# A nanobody against a DUF3168 domain-containing protein

The target was a DUF3168 domain-containing protein from Methylobacteriaceae, possibly a single domain of it. The site lay across several strands and their neighboring loops, mixing hydrophobic and charged side chains.

Target sequence: MSPSFALQVLIHERLSAAPAVTALVPARDITDRHGRPARFPSITFGEGREYPLGGVKRDSARVSFDLHVWTDTPGTRDAKLIVDAARRALRDAPWEADGHAVLDLRFEGARYLPDPGATDITHGVLTLDAFMIELEDA

Starting nanobody: EVQLVESGGGLVQAGGSLGLSCSASGLGSEILMAGWYRQAPGKQREFVARILITGTTTYADTVKGRFTISRDNAKNTVYLQMNSLKPEDTAVYYCSSVGSDKREYWGQGTLVTVSS

Here is the predicted structure of the unmutated complex.
Amino acid sequence: MSPSFALQVLIHERLSAAPAVTALVPARDITDRHGRPARFPSITFGEGREYPLGGVKRDSARVSFDLHVWTDTPGTRDAKLIVDAARRALRDAPWEADGHAVLDLRFEGARYLPDPGATDITHGVLTLDAFMIELEDA
Amino acid sequence: EVQLVESGGGLVQAGGSLGLSCSASGLGSEILMAGWYRQAPGKQREFVARILITGTTTYADTVKGRFTISRDNAKNTVYLQMNSLKPEDTAVYYCSSVGSDKREYWGQGTLVTVSS
């Protein structure tokens, strides 16, 4: 399993289990899909980008990962509230999942894009930066 | 330069106990994960135990209930308490750590011999 996929599974689990997040975005609307979702508000997963760091006896990597937040209300307020809830649910590594440890997970940045259409859709992009290492369990 | 130094190895009778320690010197960052591995002569190195900075521990099945890993963050030291030792626990024990500098470090090892 790739570090990017392992990180996505972990993020999905933590967001779906966080009441502050699910109060804003139902767990069924936290999905791995491309483009604009059918329902609002939603969180969708972007592809992770893996940067090998090498290691002495184990593989390690930096993974840059985007979460996409979608709202259909005027302005950016609701998207910002969802991003803030997601950040709090994902603070403070380390964690273990699927043969990897996420030893550090940092908020890299967030940006908010208006939809060029005539709707009130906001597309927020939350970028996360993870330090991951492959585990060798007996 | 970062150095991990294991200590506490030696000869012990079967059924006995031994405590290992691993001190990190020169490390300017936090230890995010630390662990113990062992290698018996002619065998592959095997995982023994690890501990995350949060305190979460994981053990190999062969040592569960007998070995305890712990850490002292103030001293940058990781410990392995080994109880109910068996001759098959005889090995060179290596300490490993991964720092917030995103680097993996390994010690030189300390020999543990368990006599029957």
């Amino acid at each position: 399993m790739s570090p990017s996929f392992a990180l996505q599974v972990l993020i999905h689990e933590r967001l779906s289990a966080a009441p502050a997040v699910t109060a804003l975005v139902p767990a069924r609307d936290i999905t791995d899909r491309h483009g604009r979702p059918a329902r609002f508000p939603s969180i969708t997963f972007g592809e992770g980008r893996e940067y090998p760091l090498g290691g002495v006896k184990r593989d390690s990597a930096r993974v840059s990962f985007d979460l996409h937040v979608w709202t259909d209300t005027p302005g950016t307020r609701d998207a910002k509230l969802i991003v803030d809830a997601a950040r709090r649910a994902l603070r403070d590594a380390p964690w273990e999942a699927d043969g990897h440890a996420v030893l550090d997970l940092r908020f890299e940045g967030a940006r908010y894009l208006p939809d060029p259409g005539a709707t009130d859709i906001t597309h927020g992009v939350l970028t996360l930066d993870a330090f991951m290492i492959e585990l060798e369990d007996a | 330069e970062v150095q991990l130094v294991e200590s506490g190895g030696g000869l012990v009778q079967a059924g006995g106990s031994l405590g290992l320690s691993c001190s990190a010197s020169g490390l300017g960052s936090e230890i995010l994960m630390a662990g113990w591995y062992r290698q018996a002569p002619g065998k592959q190195r095997e995982f023994v135990a690890r501990i995350l900075i949060t305190g979460t521990t994981t053990y190999a099945d062969t040592v569960k209930g007998r070995f305890t890993i712990s850490r002292d963050n103030a001293k940058n030291t990781v410990y392995l308490q080994m109880n109910s030792l068996k001759p098959e626990d005889t090995a060179v024990y290596y300490c490993s750590s991964v720092g917030s500098d995103k680097r993996e470090y390994w010690g030189q090892g300390t020999l543990v011999t368990v006599s029957s």

All structures and binding outcomes here were computed, and none was measured. Numbering runs sequentially along each chain rather than by an antibody scheme. Each candidate was made from the best design so far, the baseline, and compared with it.

At the start, the nanobody's CDR1 and CDR3 covered a hydrophobic patch formed by target Leu103, Phe131 and Ile133. CDR2 lay against target Pro94 and Glu96, while CDR3 and the framework met the target loop from Val56 to Arg58.

## The hydrophobic patch and its charged flanks

Mutating leucine 32 to tyrosine, in CDR1, made predicted binding weaker. The leucine had rested against target Leu103 and Phe131. The candidate could not be placed reliably, so its contacts were unknown, but a bulky ring with a polar tip may have fitted that patch poorly.

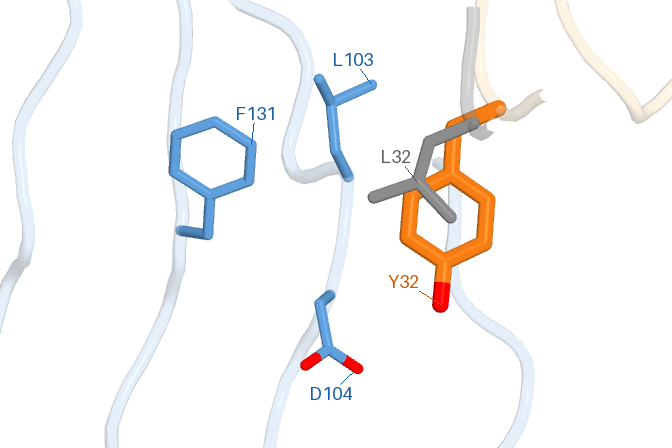
Leucine 32 to tyrosine beside target Leu103, Asp104 and Phe131, with the old side chain in gray, the new one in orange and target residues in blue. Each close-up shows one of several predicted models, with close polar atoms joined by dashes; the description keeps to bonds found in a majority of the models.

The candidate with arginine 50 to glutamate, in CDR2, scored below the baseline. Arg50 had formed salt bridges with target Glu96 and Asp137 and leaned on Leu135. No dependable pose emerged, though an acid facing those carboxylates would be expected to turn attraction into repulsion.

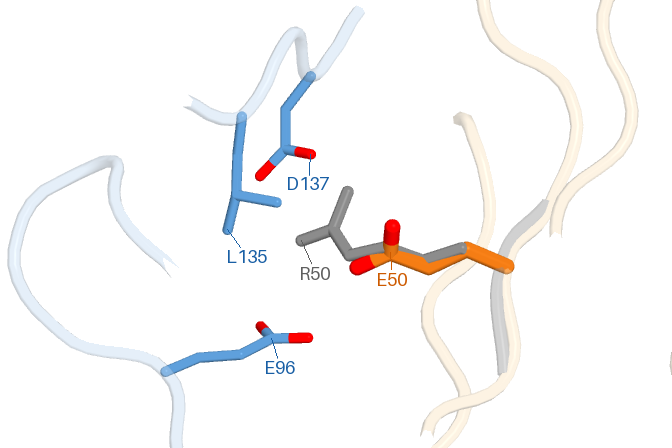
Arginine 50 to glutamate, overlaid on the baseline pose, with target Glu96, Leu135 and Asp137.

Threonine 58 to aspartate in CDR2 came together with glutamate 104 to isoleucine in CDR3, and computed binding went down sharply. Binder Thr58 had only grazed target Glu96. Binder Glu104, by contrast, had hydrogen-bonded to the backbone of target Val56, Lys57 and Arg58 and paired with the Arg58 charge. Isoleucine can do neither, but the new aspartate might also have repelled Glu96. The binding mode was uncertain, and the loss could not be assigned to either mutation alone.

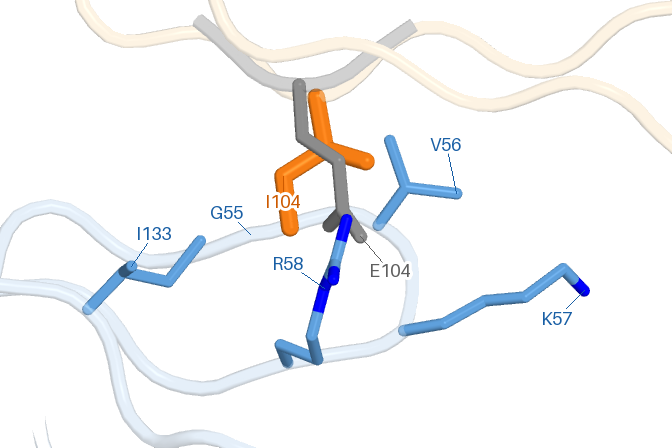
Glutamate 104 to isoleucine, overlaid on the baseline pose, with target Gly55, Val56, Lys57, Arg58 and Ile133.

## CDR2 opposite target Glu96

With leucine 52 to asparagine, predicted binding was weaker. Leu52 had lain against target Pro94 and Glu96. The modelling gave no clear placement for this candidate, but a polar amide plausibly made a poorer partner for the proline ring.

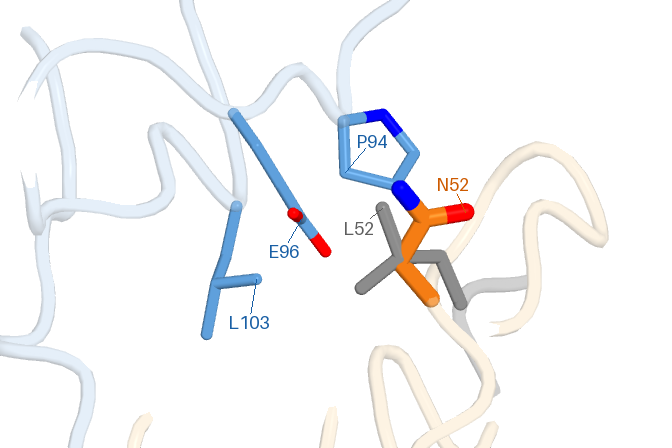
Leucine 52 to asparagine, superposed on the baseline pose, with target Pro94, Glu96 and Leu103.

Changing arginine 50 to serine gave a candidate that scored far below the baseline. Its position on the target was unresolved. Serine is uncharged and was probably too short to replace either the salt bridges to target Glu96 and Asp137 or the contact with Leu135.

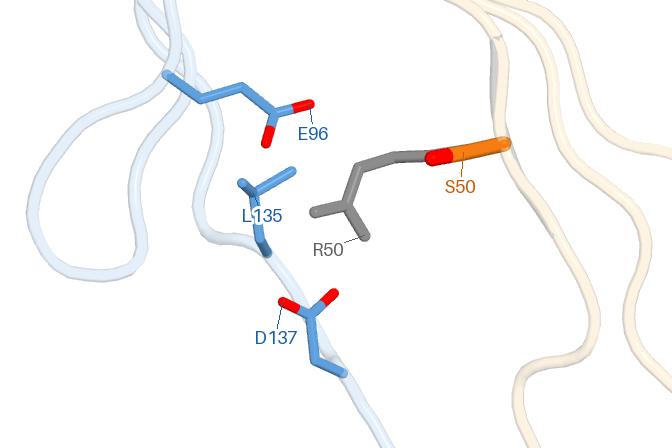
Arginine 50 to serine, superposed on the baseline pose, with target Glu96, Leu135 and Asp137.

## The loop around target Arg58

Serine 96 to threonine, in CDR3, left computed binding about level. Threonine retained a hydroxyl and kept the serine's hydrogen bond to target Arg58, although framework Tyr37 lost its own bond to that arginine. The mutation was not carried forward.

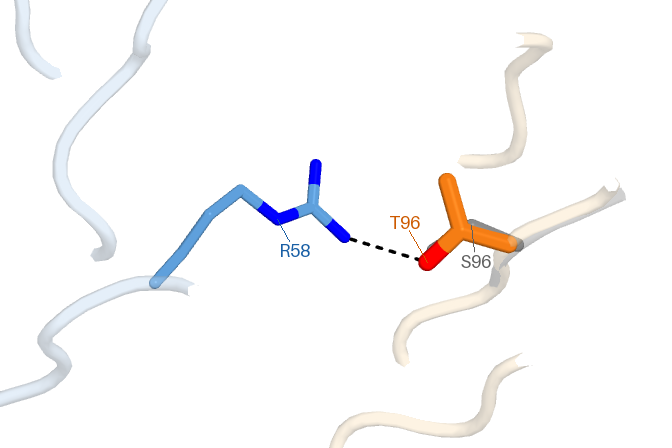
Serine 96 to threonine next to target Arg58.

A candidate combining isoleucine 53 to methionine in CDR2 with glutamate 104 to aspartate scored about the same as the baseline. Methionine touched target Pro94 as isoleucine had. The shorter aspartate kept the salt bridge to target Arg58 but gave up the glutamate's packing and backbone hydrogen bonds. This suggested that charge mattered most at binder position 104, unless the methionine masked a loss. Neither mutation was kept.

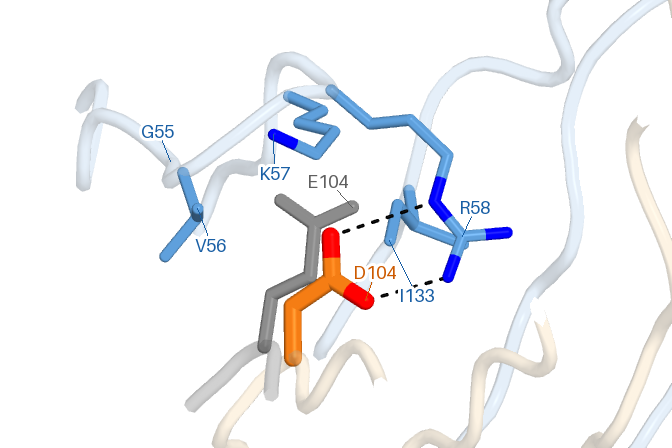
Glutamate 104 to aspartate with target Gly55, Val56, Lys57, Arg58 and Ile133.

When serine 96 was mutated to proline, computed binding went down. Proline has no hydroxyl to offer target Arg58, and its ring may have strained the backbone at the base of CDR3. Without a trustworthy pose, both explanations remained conjecture.

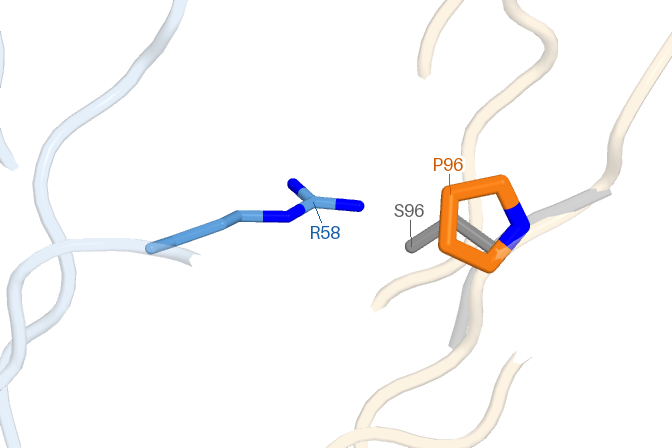
Serine 96 to proline next to target Arg58.

## CDR1 and CDR2 along target Leu103 and Leu135

Leucine 32 to asparagine made predicted binding much weaker. The complex was poorly defined, but asparagine is close to leucine in size, so the likely problem was a polar group where hydrocarbon had met target Leu103 and Phe131.

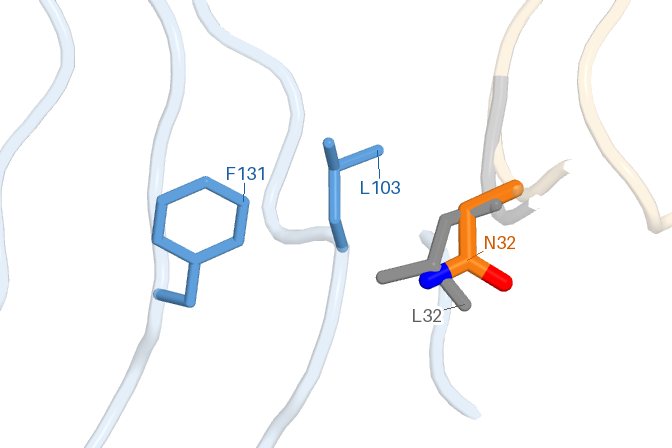
Leucine 32 to asparagine beside target Leu103 and Phe131.

The candidate carrying leucine 32 to phenylalanine scored below the baseline. It too lacked a convincing pose. Since phenylalanine has no hydroxyl, that group alone could not explain the earlier tyrosine result. Both rings cost less than asparagine, suggesting that the target's Leu103 and Phe131 favored hydrophobicity first and leucine's shape second.

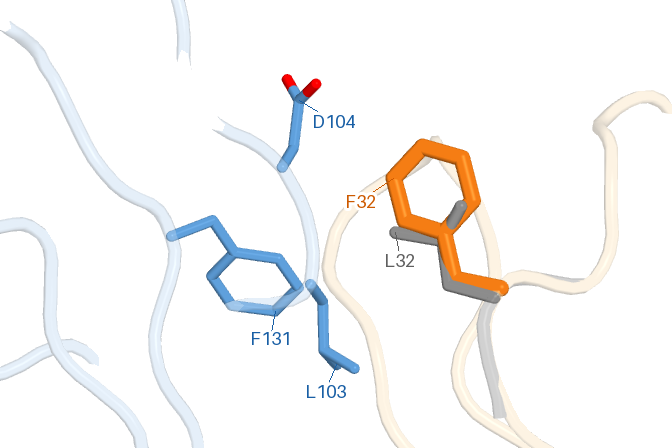
Leucine 32 to phenylalanine beside target Leu103, Asp104 and Phe131.

Mutating arginine 50 to glycine sent computed binding down steeply. No side chain remained to reach target Glu96, Asp137 or Leu135, and the nanobody's placement was uncertain. Glycine and serine both cost more than the charge reversal had, so charge was probably only part of the story. Glutamate's longer chain may have preserved some packing. The starting design remained the baseline.

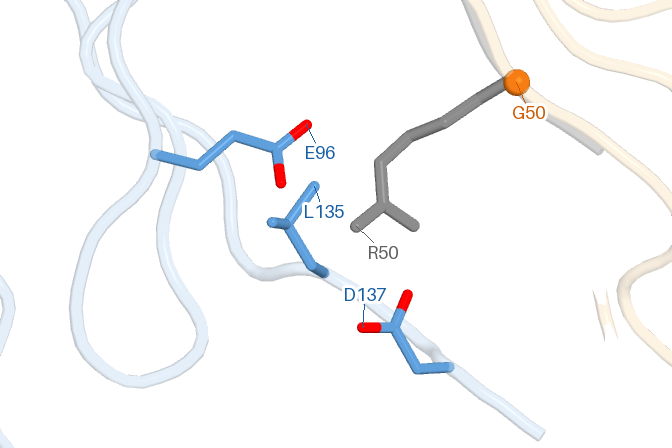
Arginine 50 to glycine, laid onto the baseline pose, with target Glu96, Leu135 and Asp137.

## The target's Pro94 loop and the edge of the hydrophobic patch

With threonine 54 to histidine, in CDR2, predicted binding was essentially unchanged. Histidine kept the contact with target Pro94 and added a hydrogen bond to the Ala93 backbone. Elsewhere, binder Ser96 lost its bond to target Arg58, and binder Glu104 lost its packing and hydrogen bond with target Val56. These changes may have cancelled out, and the mutation was not retained.

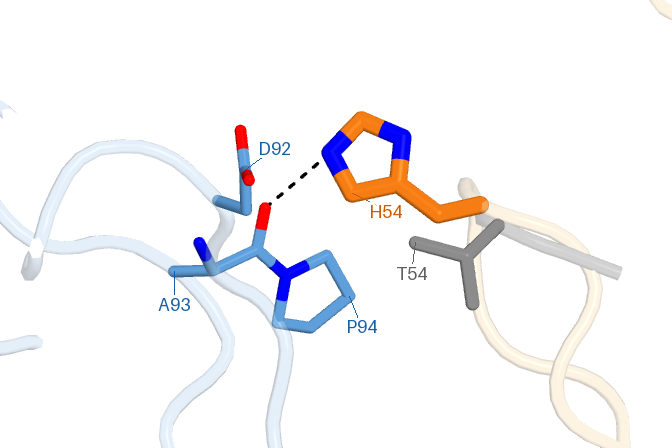
Threonine 54 to histidine with target Asp92, Ala93 and Pro94.

Threonine 54 to asparagine, paired with lysine 102 to glutamate in CDR3, scored above the baseline. Asn54 still touched target Pro94 and now hydrogen-bonded to its backbone. Where the lysine had simply rested on target Phe131, Glu102 also reached target Leu53 and formed a salt bridge with Arg62. An acid plausibly suited that arginine better than a lysine did, but neither mutation was tested alone. Both entered the new baseline.

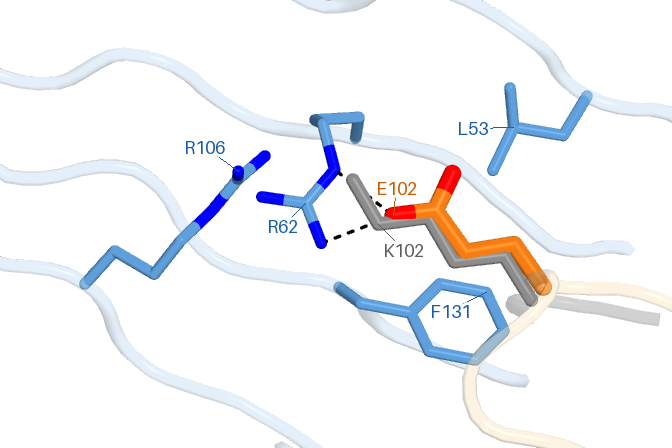
Lysine 102 to glutamate with target Leu53, Arg62, Arg106 and Phe131.

On that background, leucine 52 to tyrosine made predicted binding stronger. The ring kept the leucine's contacts with target Pro94 and Glu96 and extended to Ala101 and Leu103, and the tyrosine also hydrogen-bonded to Glu96. Given the earlier asparagine result, this position seemed to reward a polar group when it came with a broad hydrophobic surface.

Across the interface, binder Glu104 gained a backbone-to-backbone hydrogen bond with target Gly55 and lost its bond to Val56. Binder Ser96 lost its bond to target Arg58, and framework Arg45 no longer sat near the like charge of target Lys57. Tyr52 joined the baseline.

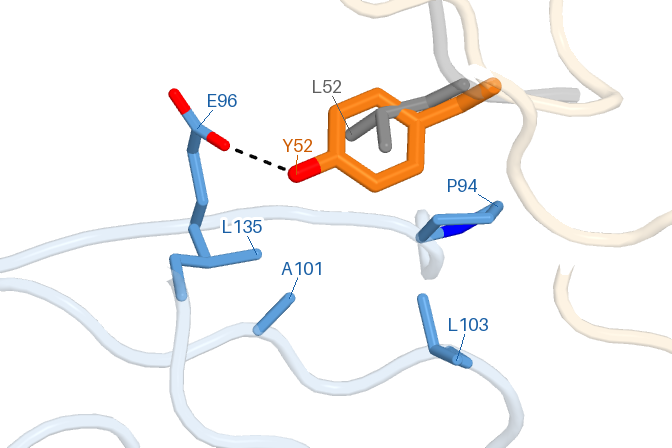
Leucine 52 to tyrosine with target Pro94, Glu96, Ala101, Leu103 and Leu135.

With threonine 56 to arginine, in CDR2, computed binding went up. The threonine had made no consistent contact, whereas arginine formed a salt bridge with target Asp92 and hydrogen-bonded to the backbone of Asp92 and Pro94. These gains apparently outweighed its closeness to positively charged target Arg14 and the loss of the bond between binder Tyr37 and target Arg58. The mutation was kept.

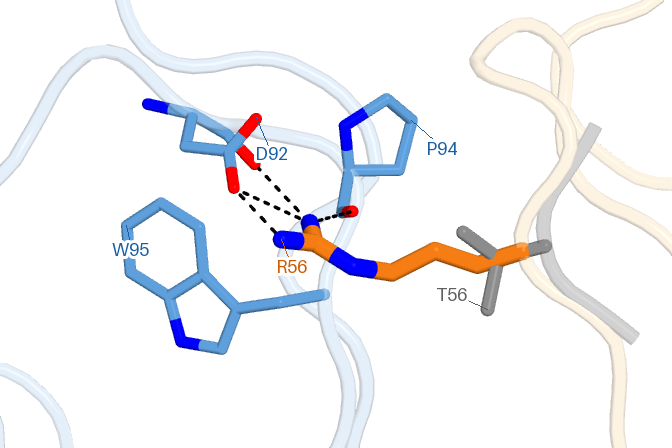
Threonine 56 to arginine with target Asp92, Pro94 and Trp95.

## The whole interface

The best design carried leucine 52 to tyrosine, threonine 54 to asparagine, threonine 56 to arginine and lysine 102 to glutamate. It scored far above the starting nanobody, and its interface was predicted with moderate confidence.

Final nanobody: EVQLVESGGGLVQAGGSLGLSCSASGLGSEILMAGWYRQAPGKQREFVARIYINGRTTYADTVKGRFTISRDNAKNTVYLQMNSLKPEDTAVYYCSSVGSDEREYWGQGTLVTVSS

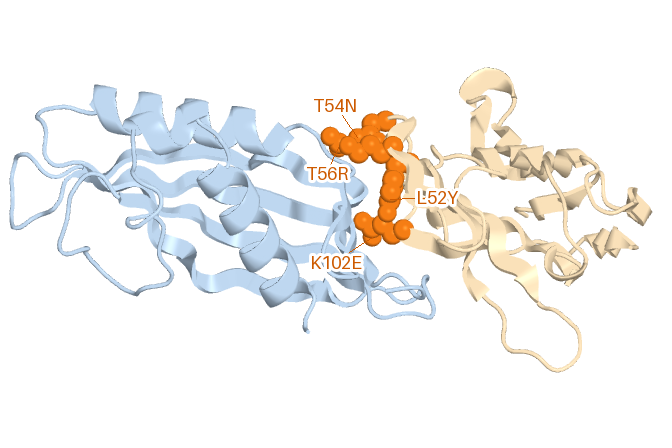
The final complex, with the target in pale blue, the nanobody in pale orange and the side chains that differ from the start as orange spheres.

The predictions favored a hydrophobic center ringed by matched charges. Binder Leu32, Met33 and Val98 covered the patch around target Leu103, although only position 32 was varied, and leucine did best there. Binder Arg50 supplied length and positive charge opposite target Glu96 and Asp137. An acid at binder position 104 appeared to suit target Arg58, while position 96 accepted serine or threonine.

The predicted gains came from extending that footprint, with tyrosine at 52 spanning target Pro94 and Leu103 and arginine at 56 reaching target Asp92. Asparagine at 54 and glutamate at 102 were favored as a pair, facing the target's Pro94 backbone and Arg62 respectively. On the binder, the predictions argued against aromatic or polar residues at 32, small or acidic ones at 50, a short polar one at 52, proline at 96, and aspartate at 58 combined with isoleucine at 104.